Researcher: The target is a type II toxin-antitoxin RelE/ParE family toxin from a Flavobacteriales bacterium: MLIIKPEALEEIRQAHLWYAVQQPGLGDRSREDLRACLQFVVDNPPGFAERKKPYRAALLERFPYVVWYAIEGHDVVVYRVRHEKQRPIRRFSDR

The starting binder is a nanobody, numbered sequentially along its chain: QVQLQESGGGLVQAGGSLRLSCAASGSTFSISQMGWYRQAPGKQREFVAISLLGLPSYAGSVKGRFTISRDNAKNTVYLQMNSLEPEDTAVYYCNVLTDTDDYWGQGTQVTVSA

Structure prediction before any mutation:
């Protein structure tokens, strides 16, 4: 099952808003890229390396964002969605 | 503009089921995300589930009990709520994102009695 943490959901919404202001249609295209990335992760949970154990980093193909996720039992849990150029993540969630 | 029609709320006993519906209409706009949020009295609105271009995802609190689905031909999102508990009592809001705008339904009350 795909679980999205509140922090990641807010980051997804903020990225959409930012791209939508830049150009008509760009927000939608960023979400299409995100959806494709998440589908690949759901289909192949270990498919990306653990860049900060136990968290794995999946890069979007066309947009400069990283999906940070972990495998927790039968679930893929998305903790953060961050721009490639943002500062390193200090805390993945308020667990 | 996008117009939202919600249905399916009501009163149900604990352990019961409800199915919420939200139909989006108005134009040929591309709808990127449809989903459900809820707000209990005195609490902040919280995420429940989204369909991100047909990919379902959930808050951890409803894992395995709620199922989101989308009928793209009707621009309708559904929330099947099973094994309902009193703590699921809230106003449930449909949310639709297009590229340009964020739309919210009026909310539908779900009440789960012990």
């Amino acid at each position: 099952m795909l679980i999205i943490k509140p922090e990641a959901l807010e980051e997804i919404r903020q990225a959409h808003l930012w791209y939508a202001v830049q150009q008509p249609g760009l927000g939608d295209r960023s979400r299409e890229d995100l959806r494709a990335c998440l589908q690949f992760v759901v289909d192949n949970p270990p498919g990306f390396a653990e860049r900060k154990k136990p968290y794995r980093a999946a890069l979007l193909e066309r947009f400069p964002y990283v999906v940070w996720y972990a495998i927790e039992g039968h679930d893929v849990v998305v903790y953060r969605v961050r721009h490639e150029k943002q500062r390193p993540i200090r805390r993945f969630s308020d667990r | 503009q996008v117009q939202l029609q919600e249905s399916g709320g009501g009163l149900v006993q604990a352990g019961g089921s409800l199915r919420l519906s939200c139909a989006a209409s108005g134009s040929t706009f591309s709808i990127s995300q449809m989903g459900w949020y809820r707000q209990a009295p005195g609490k902040q609105r919280e995420f429940v589930a989204i369909s991100l271009l047909g990919l379902p995802s959930y808050a951890g609190s409803v894992k395995g009990r709620f199922t989101i689905s989308r009928d793209n031909a009707k621009n309708t999102v559904y929330l099947q709520m099973n094994s309902l508990e009193p703590e699921d009592t809230a106003v449930y809001y449909c949310n639709v994102l297009t590229d340009t705008d964020d739309y919210w339904g009026q909310g539908t009350q779900v009440t789960v009695s012990a």

Where does it sit?

Modeller: Against the target's N-terminal strand and two helices, where hydrophobic residues such as Leu2, Ile4 and Leu9 lie beside charged ones such as Arg13, Asp28 and Arg31. All structures and outcomes here are computed predictions, untested by experiment. Each mutant is compared with the baseline, the best design so far.

Researcher: In the binder's CDR2, Leu53 lies against target Glu32 and Arg35, while Tyr58 touches Met1 and pairs its backbone with Leu2 and Ile4. Does L53F+Y58F sacrifice binding strength?

Modeller: Yes, predicted strength drops. The mutant has no reliable pose. A bulky ring may suit the charged surface poorly, but the loss of Tyr58's hydroxyl could also be responsible.

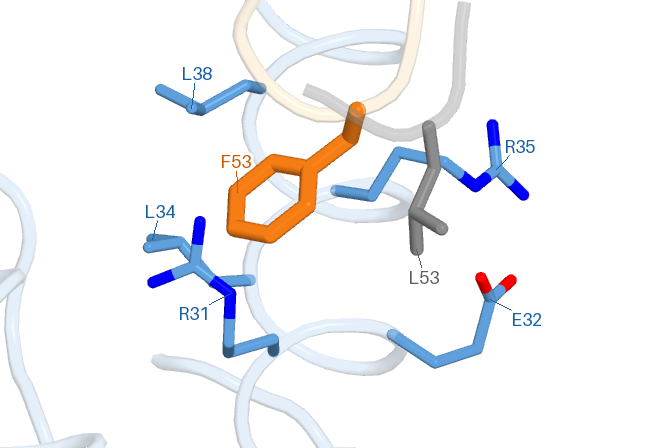
L53F beside target Arg31, Glu32 and Arg35, with the old side chain gray, the new one orange and target residues blue. Only one of the repeated predictions is pictured each time, with dashes for its possible hydrogen bonds; the text goes by what most predictions agree on, which may be fewer bonds.

Researcher: Binder Leu55, also in CDR2, nestles among target Leu2, Arg35, Leu38 and Gln39. Is L55R a poorer binder?

Modeller: Yes, far poorer in the prediction, and its placement is uncertain. Arginine probably pays for bringing a positive charge into a partly hydrophobic spot beside Arg35.

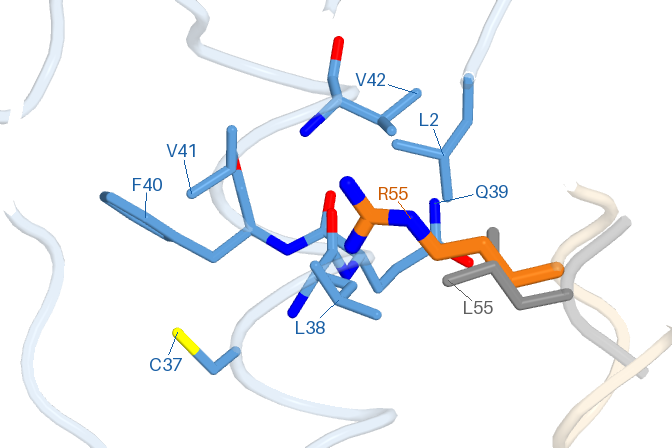
L55R laid onto the earlier design's pose, near target Leu2, Leu38 and Gln39.

Researcher: Asp99 in CDR3 hydrogen-bonds to target His16, Gly25, Gly27 and Asp28, close to Asp28's negative charge. Does D99N weaken the interaction?

Modeller: No, the modelled interaction is essentially unaffected. Asn99 only grazes His16, Ala20 and Asp28, so relief from repulsion may offset the lost hydrogen bonds. Asp99 stays.

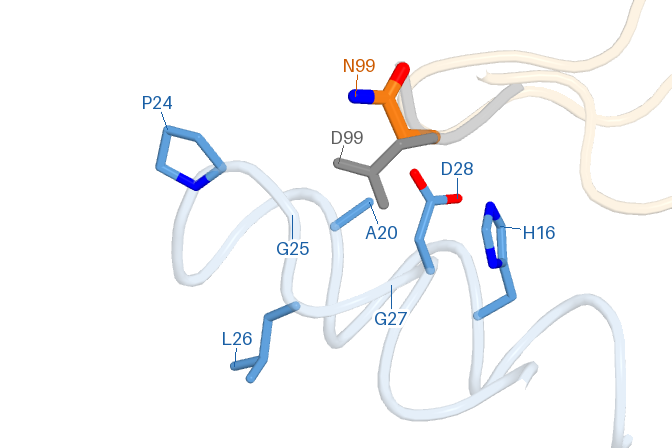
D99N near target His16, Ala20, Gly25 and Asp28.

Researcher: Gly54 in CDR2 just brushes target Arg35, and Asn95 in CDR3 hydrogen-bonds to Arg13. Does binding rise after G54L+N95G?

Modeller: No, predicted binding falls sharply, and no dependable pose emerges. Leucine may strain a turn that needs glycine, and Gly95 has no side chain to offer Arg13. Either could be the cause.

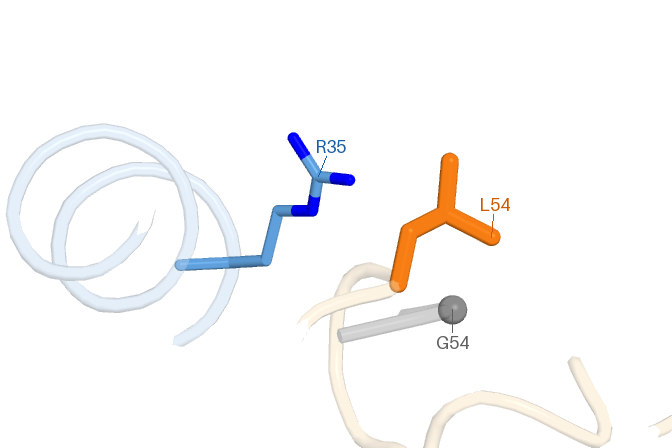
G54L laid onto the earlier design's pose, beside target Arg35.

Researcher: Gln33 in CDR1 has only glancing contact with target Arg13 and Arg31, and the backbone of Thr98 in CDR3 hydrogen-bonds to His16. Does Q33M+T98Y give the target a stronger partner?

Modeller: Yes, a much stronger predicted partner, and it becomes the baseline. Met33 rests against Arg31, while Tyr98 only skims His16 and Asp28. Elsewhere in CDR3, Leu97 now meets Arg13 and Leu17, Thr100 reaches Ala20, and Asp99 releases Gly25 and Gly27. Better packing along the helices probably explains the gain, though neither change can be credited alone.

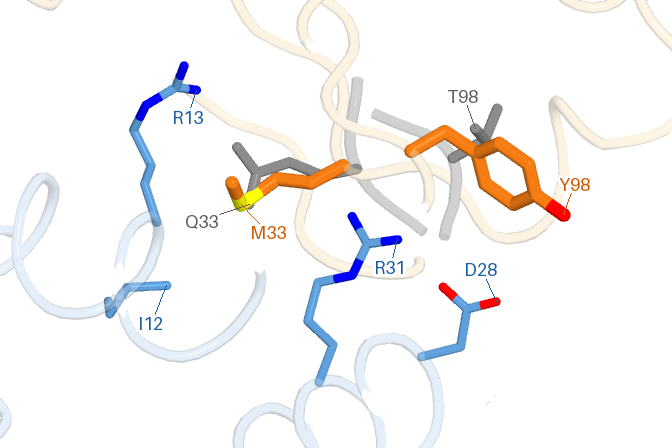
Q33M+T98Y with target Ile12, Arg13, Asp28 and Arg31.

Researcher: Binder Leu97 now lies across target Arg13, His16 and Leu17. Would L97T be a stronger or a weaker candidate?

Modeller: Far weaker, by prediction. Thr97 keeps only His16, apparently too short and polar to cover the rest. The effects spread: binder Phe47 leaves Ile4, and Tyr58 loses its backbone pairing with the target strand. New contacts from binder Ile31 and Ser57 do not compensate.

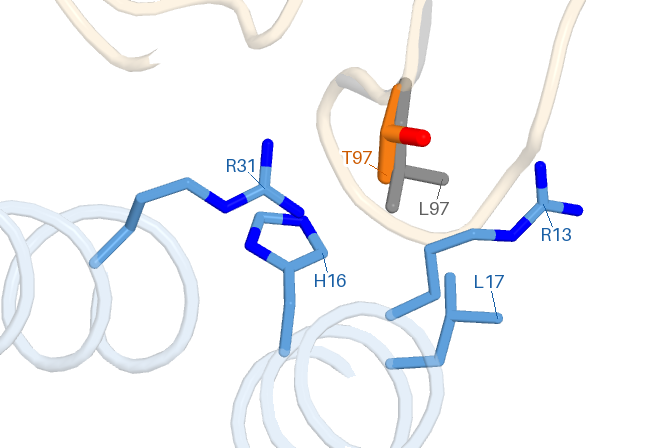
L97T beside target Arg13, His16 and Leu17.

Researcher: Binder Leu53 still leans on target Glu32 and Arg35, with a backbone hydrogen bond to Arg35. Does L53N sacrifice strength?

Modeller: No, predicted strength improves, making this the baseline. Asn53 hydrogen-bonds to Arg31 and Glu32 while staying against Arg35, and binder Tyr98 and Asp99 gain contact with Asp28. An amide both donates and accepts hydrogen bonds, which probably suits this mix of charges better than leucine does.

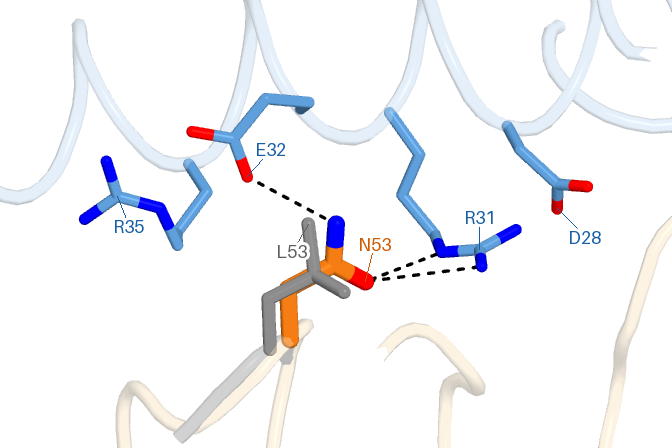
L53N among target Asp28, Arg31, Glu32 and Arg35.

Researcher: Ile31 in CDR1 makes a backbone hydrogen bond to target Arg31, and Leu97 touches Arg13 and His16. Is I31V+L97V a poorer binder?

Modeller: Yes, it is predicted to be poorer, so the baseline stands. Val31 keeps the bond, but Val97 loses Arg13, and binder Tyr98 and Asp99 slip from Asp28. The changes are not separated here, although the resemblance to L97T suggests that position 97 needs leucine's reach.

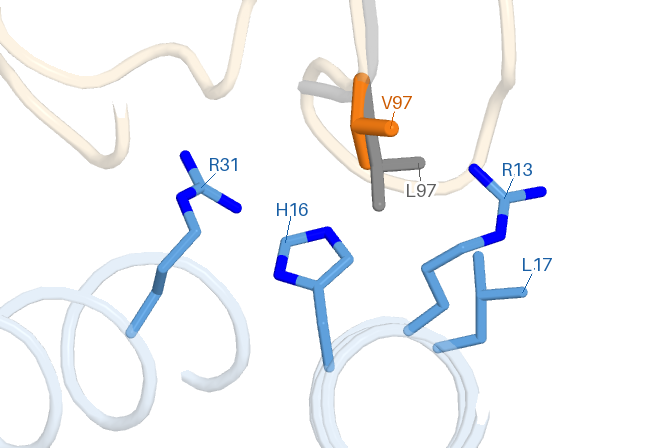
L97V beside target Arg13, His16 and Leu17.

Researcher: Ser57 in CDR2 sits against target Leu2 and Ile4. Does S57A weaken the interaction?

Modeller: No, the modelled interaction tightens, and Ala57 joins the baseline. It touches the same residues, so the contacts alone do not show why. Plausibly a methyl group suits these hydrophobic neighbours better than a hydroxyl, which is costly to strip of water.

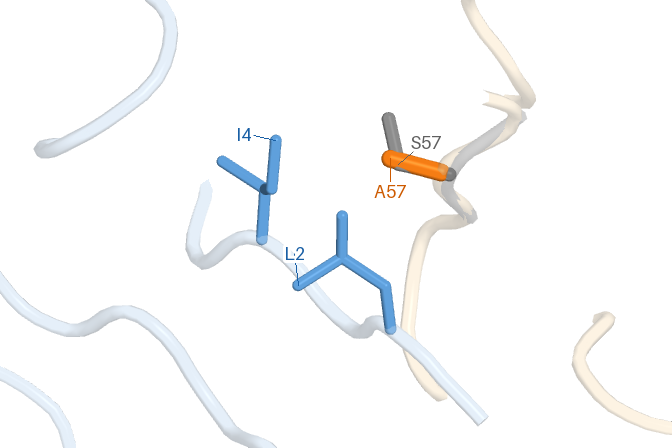
S57A against target Leu2 and Ile4.

Researcher: Binder Asn53 hydrogen-bonds to target Arg31 and Glu32 and touches Arg35. Does binding rise after N53D?

Modeller: No, predicted binding stays flat, and Asn53 is kept. Asp53 forms a salt bridge with Arg31 and remains against Arg35, but gives up the bond to Glu32. That looks like an even trade.

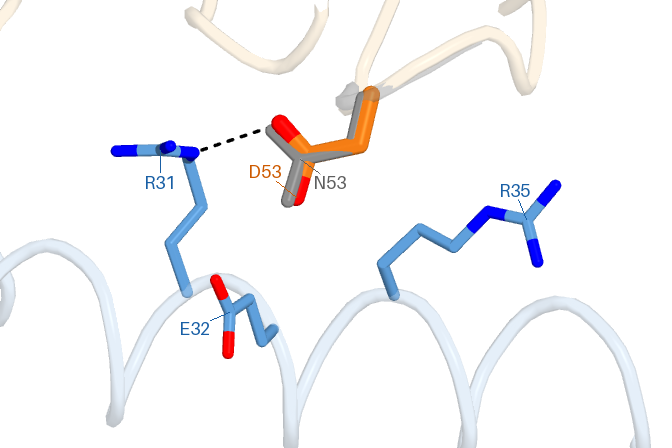
N53D with target Arg31, Glu32 and Arg35.

Researcher: Ile50 in CDR2 contacts target Leu9, and Asp102 in CDR3 forms a salt bridge with Arg13. Does I50Y+D102R make a stronger partner?

Modeller: No, a far weaker one is predicted, with no trustworthy pose. Tyrosine may crowd Leu9, while Arg102 would replace attraction to Arg13 with repulsion. Their shares of the loss are unclear.

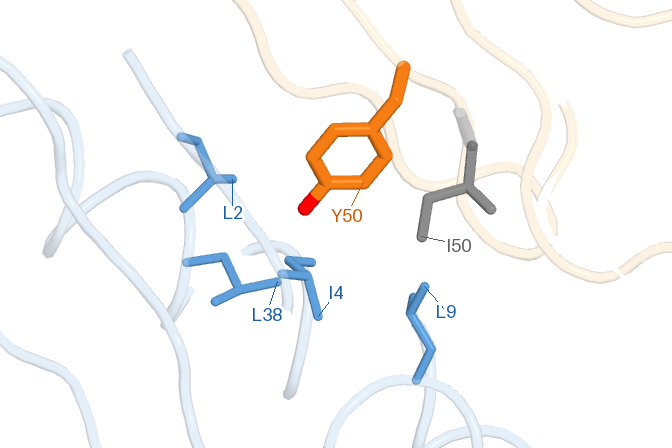
I50Y near target Leu2, Ile4, Leu9 and Leu38.

Researcher: Binder Asn53 links target Arg31 and Glu32, and Leu55 contacts Leu2, Arg35, Leu38 and Gln39. Would N53R+L55P be stronger or weaker?

Modeller: Much weaker, the prediction suggests. Arg53 makes a salt bridge with Glu32 and a backbone hydrogen bond to Arg35, but loses Arg31. Pro55 trades Arg35 for Val42. Proline may distort the loop, or another arginine may be unwelcome near the target's own.

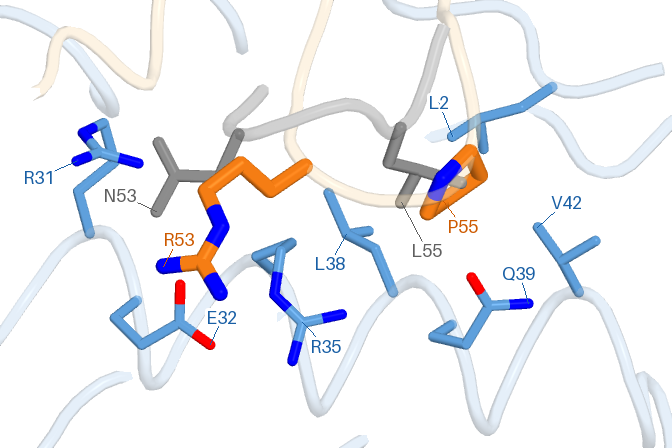
N53R+L55P with target Leu2, Arg31, Glu32, Arg35, Leu38 and Val42.

Researcher: Binder Asp102 retains its salt bridge to target Arg13. Does D102L sacrifice strength?

Modeller: Yes, computed strength declines. Leu102 still touches Arg13 but cannot pair with its charge. This single change suggests that the salt bridge matters, and Asp102 stays.

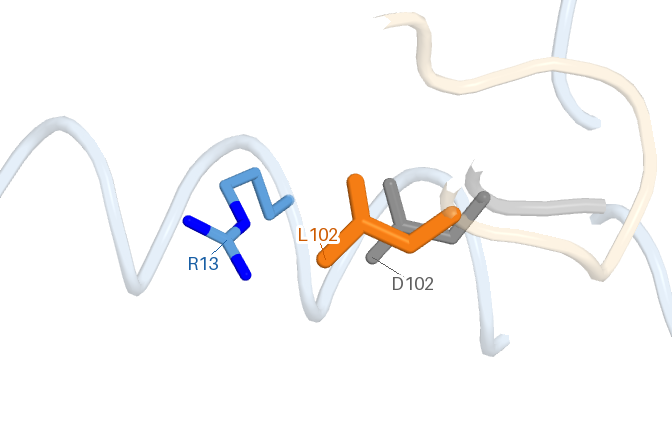
D102L beside target Arg13.

Researcher: Binder Tyr98 makes only light contact with target His16 and Asp28. Is Y98K a poorer binder?

Modeller: No, it is predicted to be equivalent, so Tyr98 remains. Lys98 gains a salt bridge with Asp28, but water may compete for such a pair and leave little benefit. The aromatic ring appears dispensable.

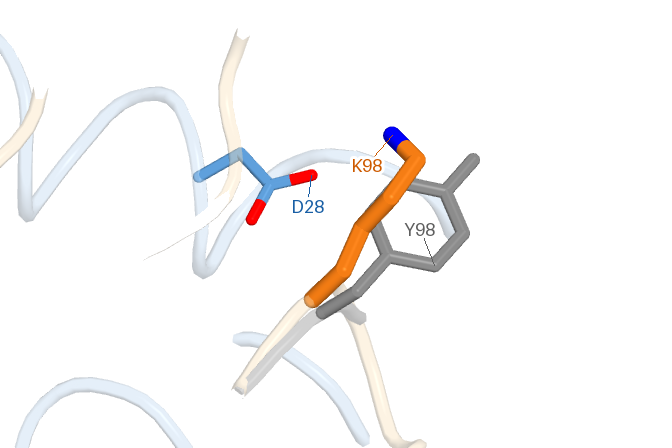
Y98K beside target Asp28.

Researcher: Binder Leu55 still sits among target Leu2, Arg35, Leu38 and Gln39, and Tyr58 pairs its backbone with Leu2 and Ile4. Does L55R+Y58W weaken the interaction?

Modeller: Yes, it weakens the modelled interaction. Trp58 preserves the pairing and adds Met1, and binder Leu52 picks up Ile12. Arg55 keeps Leu2 and Arg35 and reaches Val42, but loses Leu38 and Gln39. Given the earlier L55R result, arginine is the likelier cause, though tryptophan's own effect is unknown.

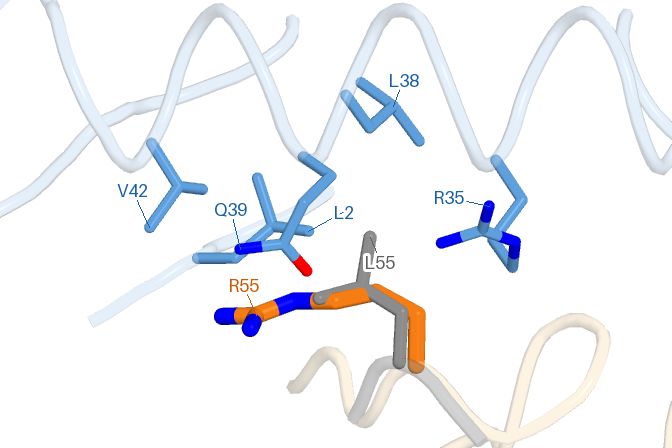
L55R among target Leu2, Arg35, Leu38, Gln39 and Val42.

Researcher: Ser32 in CDR1 now hardly reaches target Arg31. Does binding rise after S32K?

Modeller: No, predicted binding stays level, and Ser32 is retained. Lys32 is just as distant a neighbour of Arg31, suggesting a peripheral position. Binder Ile31 loses its bond to Arg31 and Ile50 leaves Leu9, without evident cost.

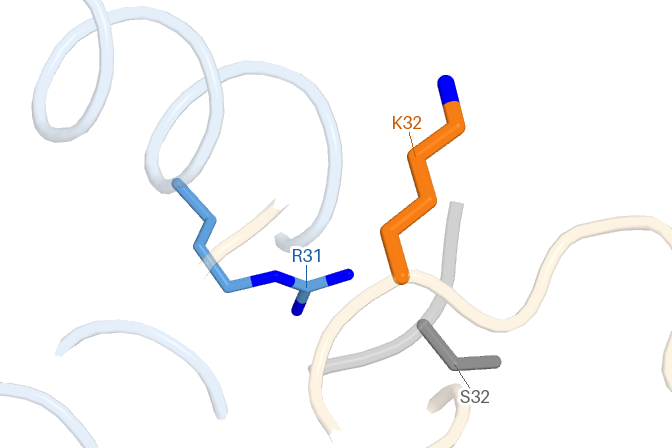
S32K near target Arg31.

Researcher: Which design is best overall?

Modeller: The one carrying Q33M+L53N+S57A+T98Y, predicted to bind far better than the start and with a confidently modelled interface: QVQLQESGGGLVQAGGSLRLSCAASGSTFSISMMGWYRQAPGKQREFVAISLNGLPAYAGSVKGRFTISRDNAKNTVYLQMNSLEPEDTAVYYCNVLYDTDDYWGQGTQVTVSA

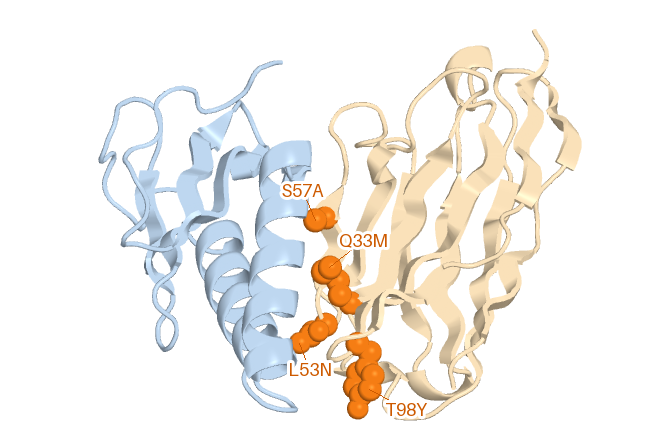
The whole final complex, target pale blue and binder pale orange, with side chains that differ from the start as orange spheres.

Researcher: What does this target want from a binder?

Modeller: The predictions favor hydrophobic cover for its N-terminal strand and nearby leucines. That means binder Leu55 against Leu2 and Leu38, a small nonpolar Ala57 against Leu2 and Ile4, and Tyr37, Phe47 and Ile50 around Leu9. Binder Tyr58 pairs its backbone with the strand, and framework Lys63 forms a salt bridge with target Asp75.

Along the helices, they favor a leucine at binder position 97 spanning target Arg13, His16 and Leu17, with Asn95 and the negative Asp102 engaging Arg13. Position 53 does best with asparagine or aspartate facing Arg31. Met33 also lies against Arg31, though its benefit is seen only together with Tyr98. Positions 32, 98 and 99 tolerate the alternatives tried.

They disfavor arginine at 55, shorter side chains at 97 and losing the charge at 102. A new salt bridge is not enough in itself, since none of those introduced here comes with better predicted binding.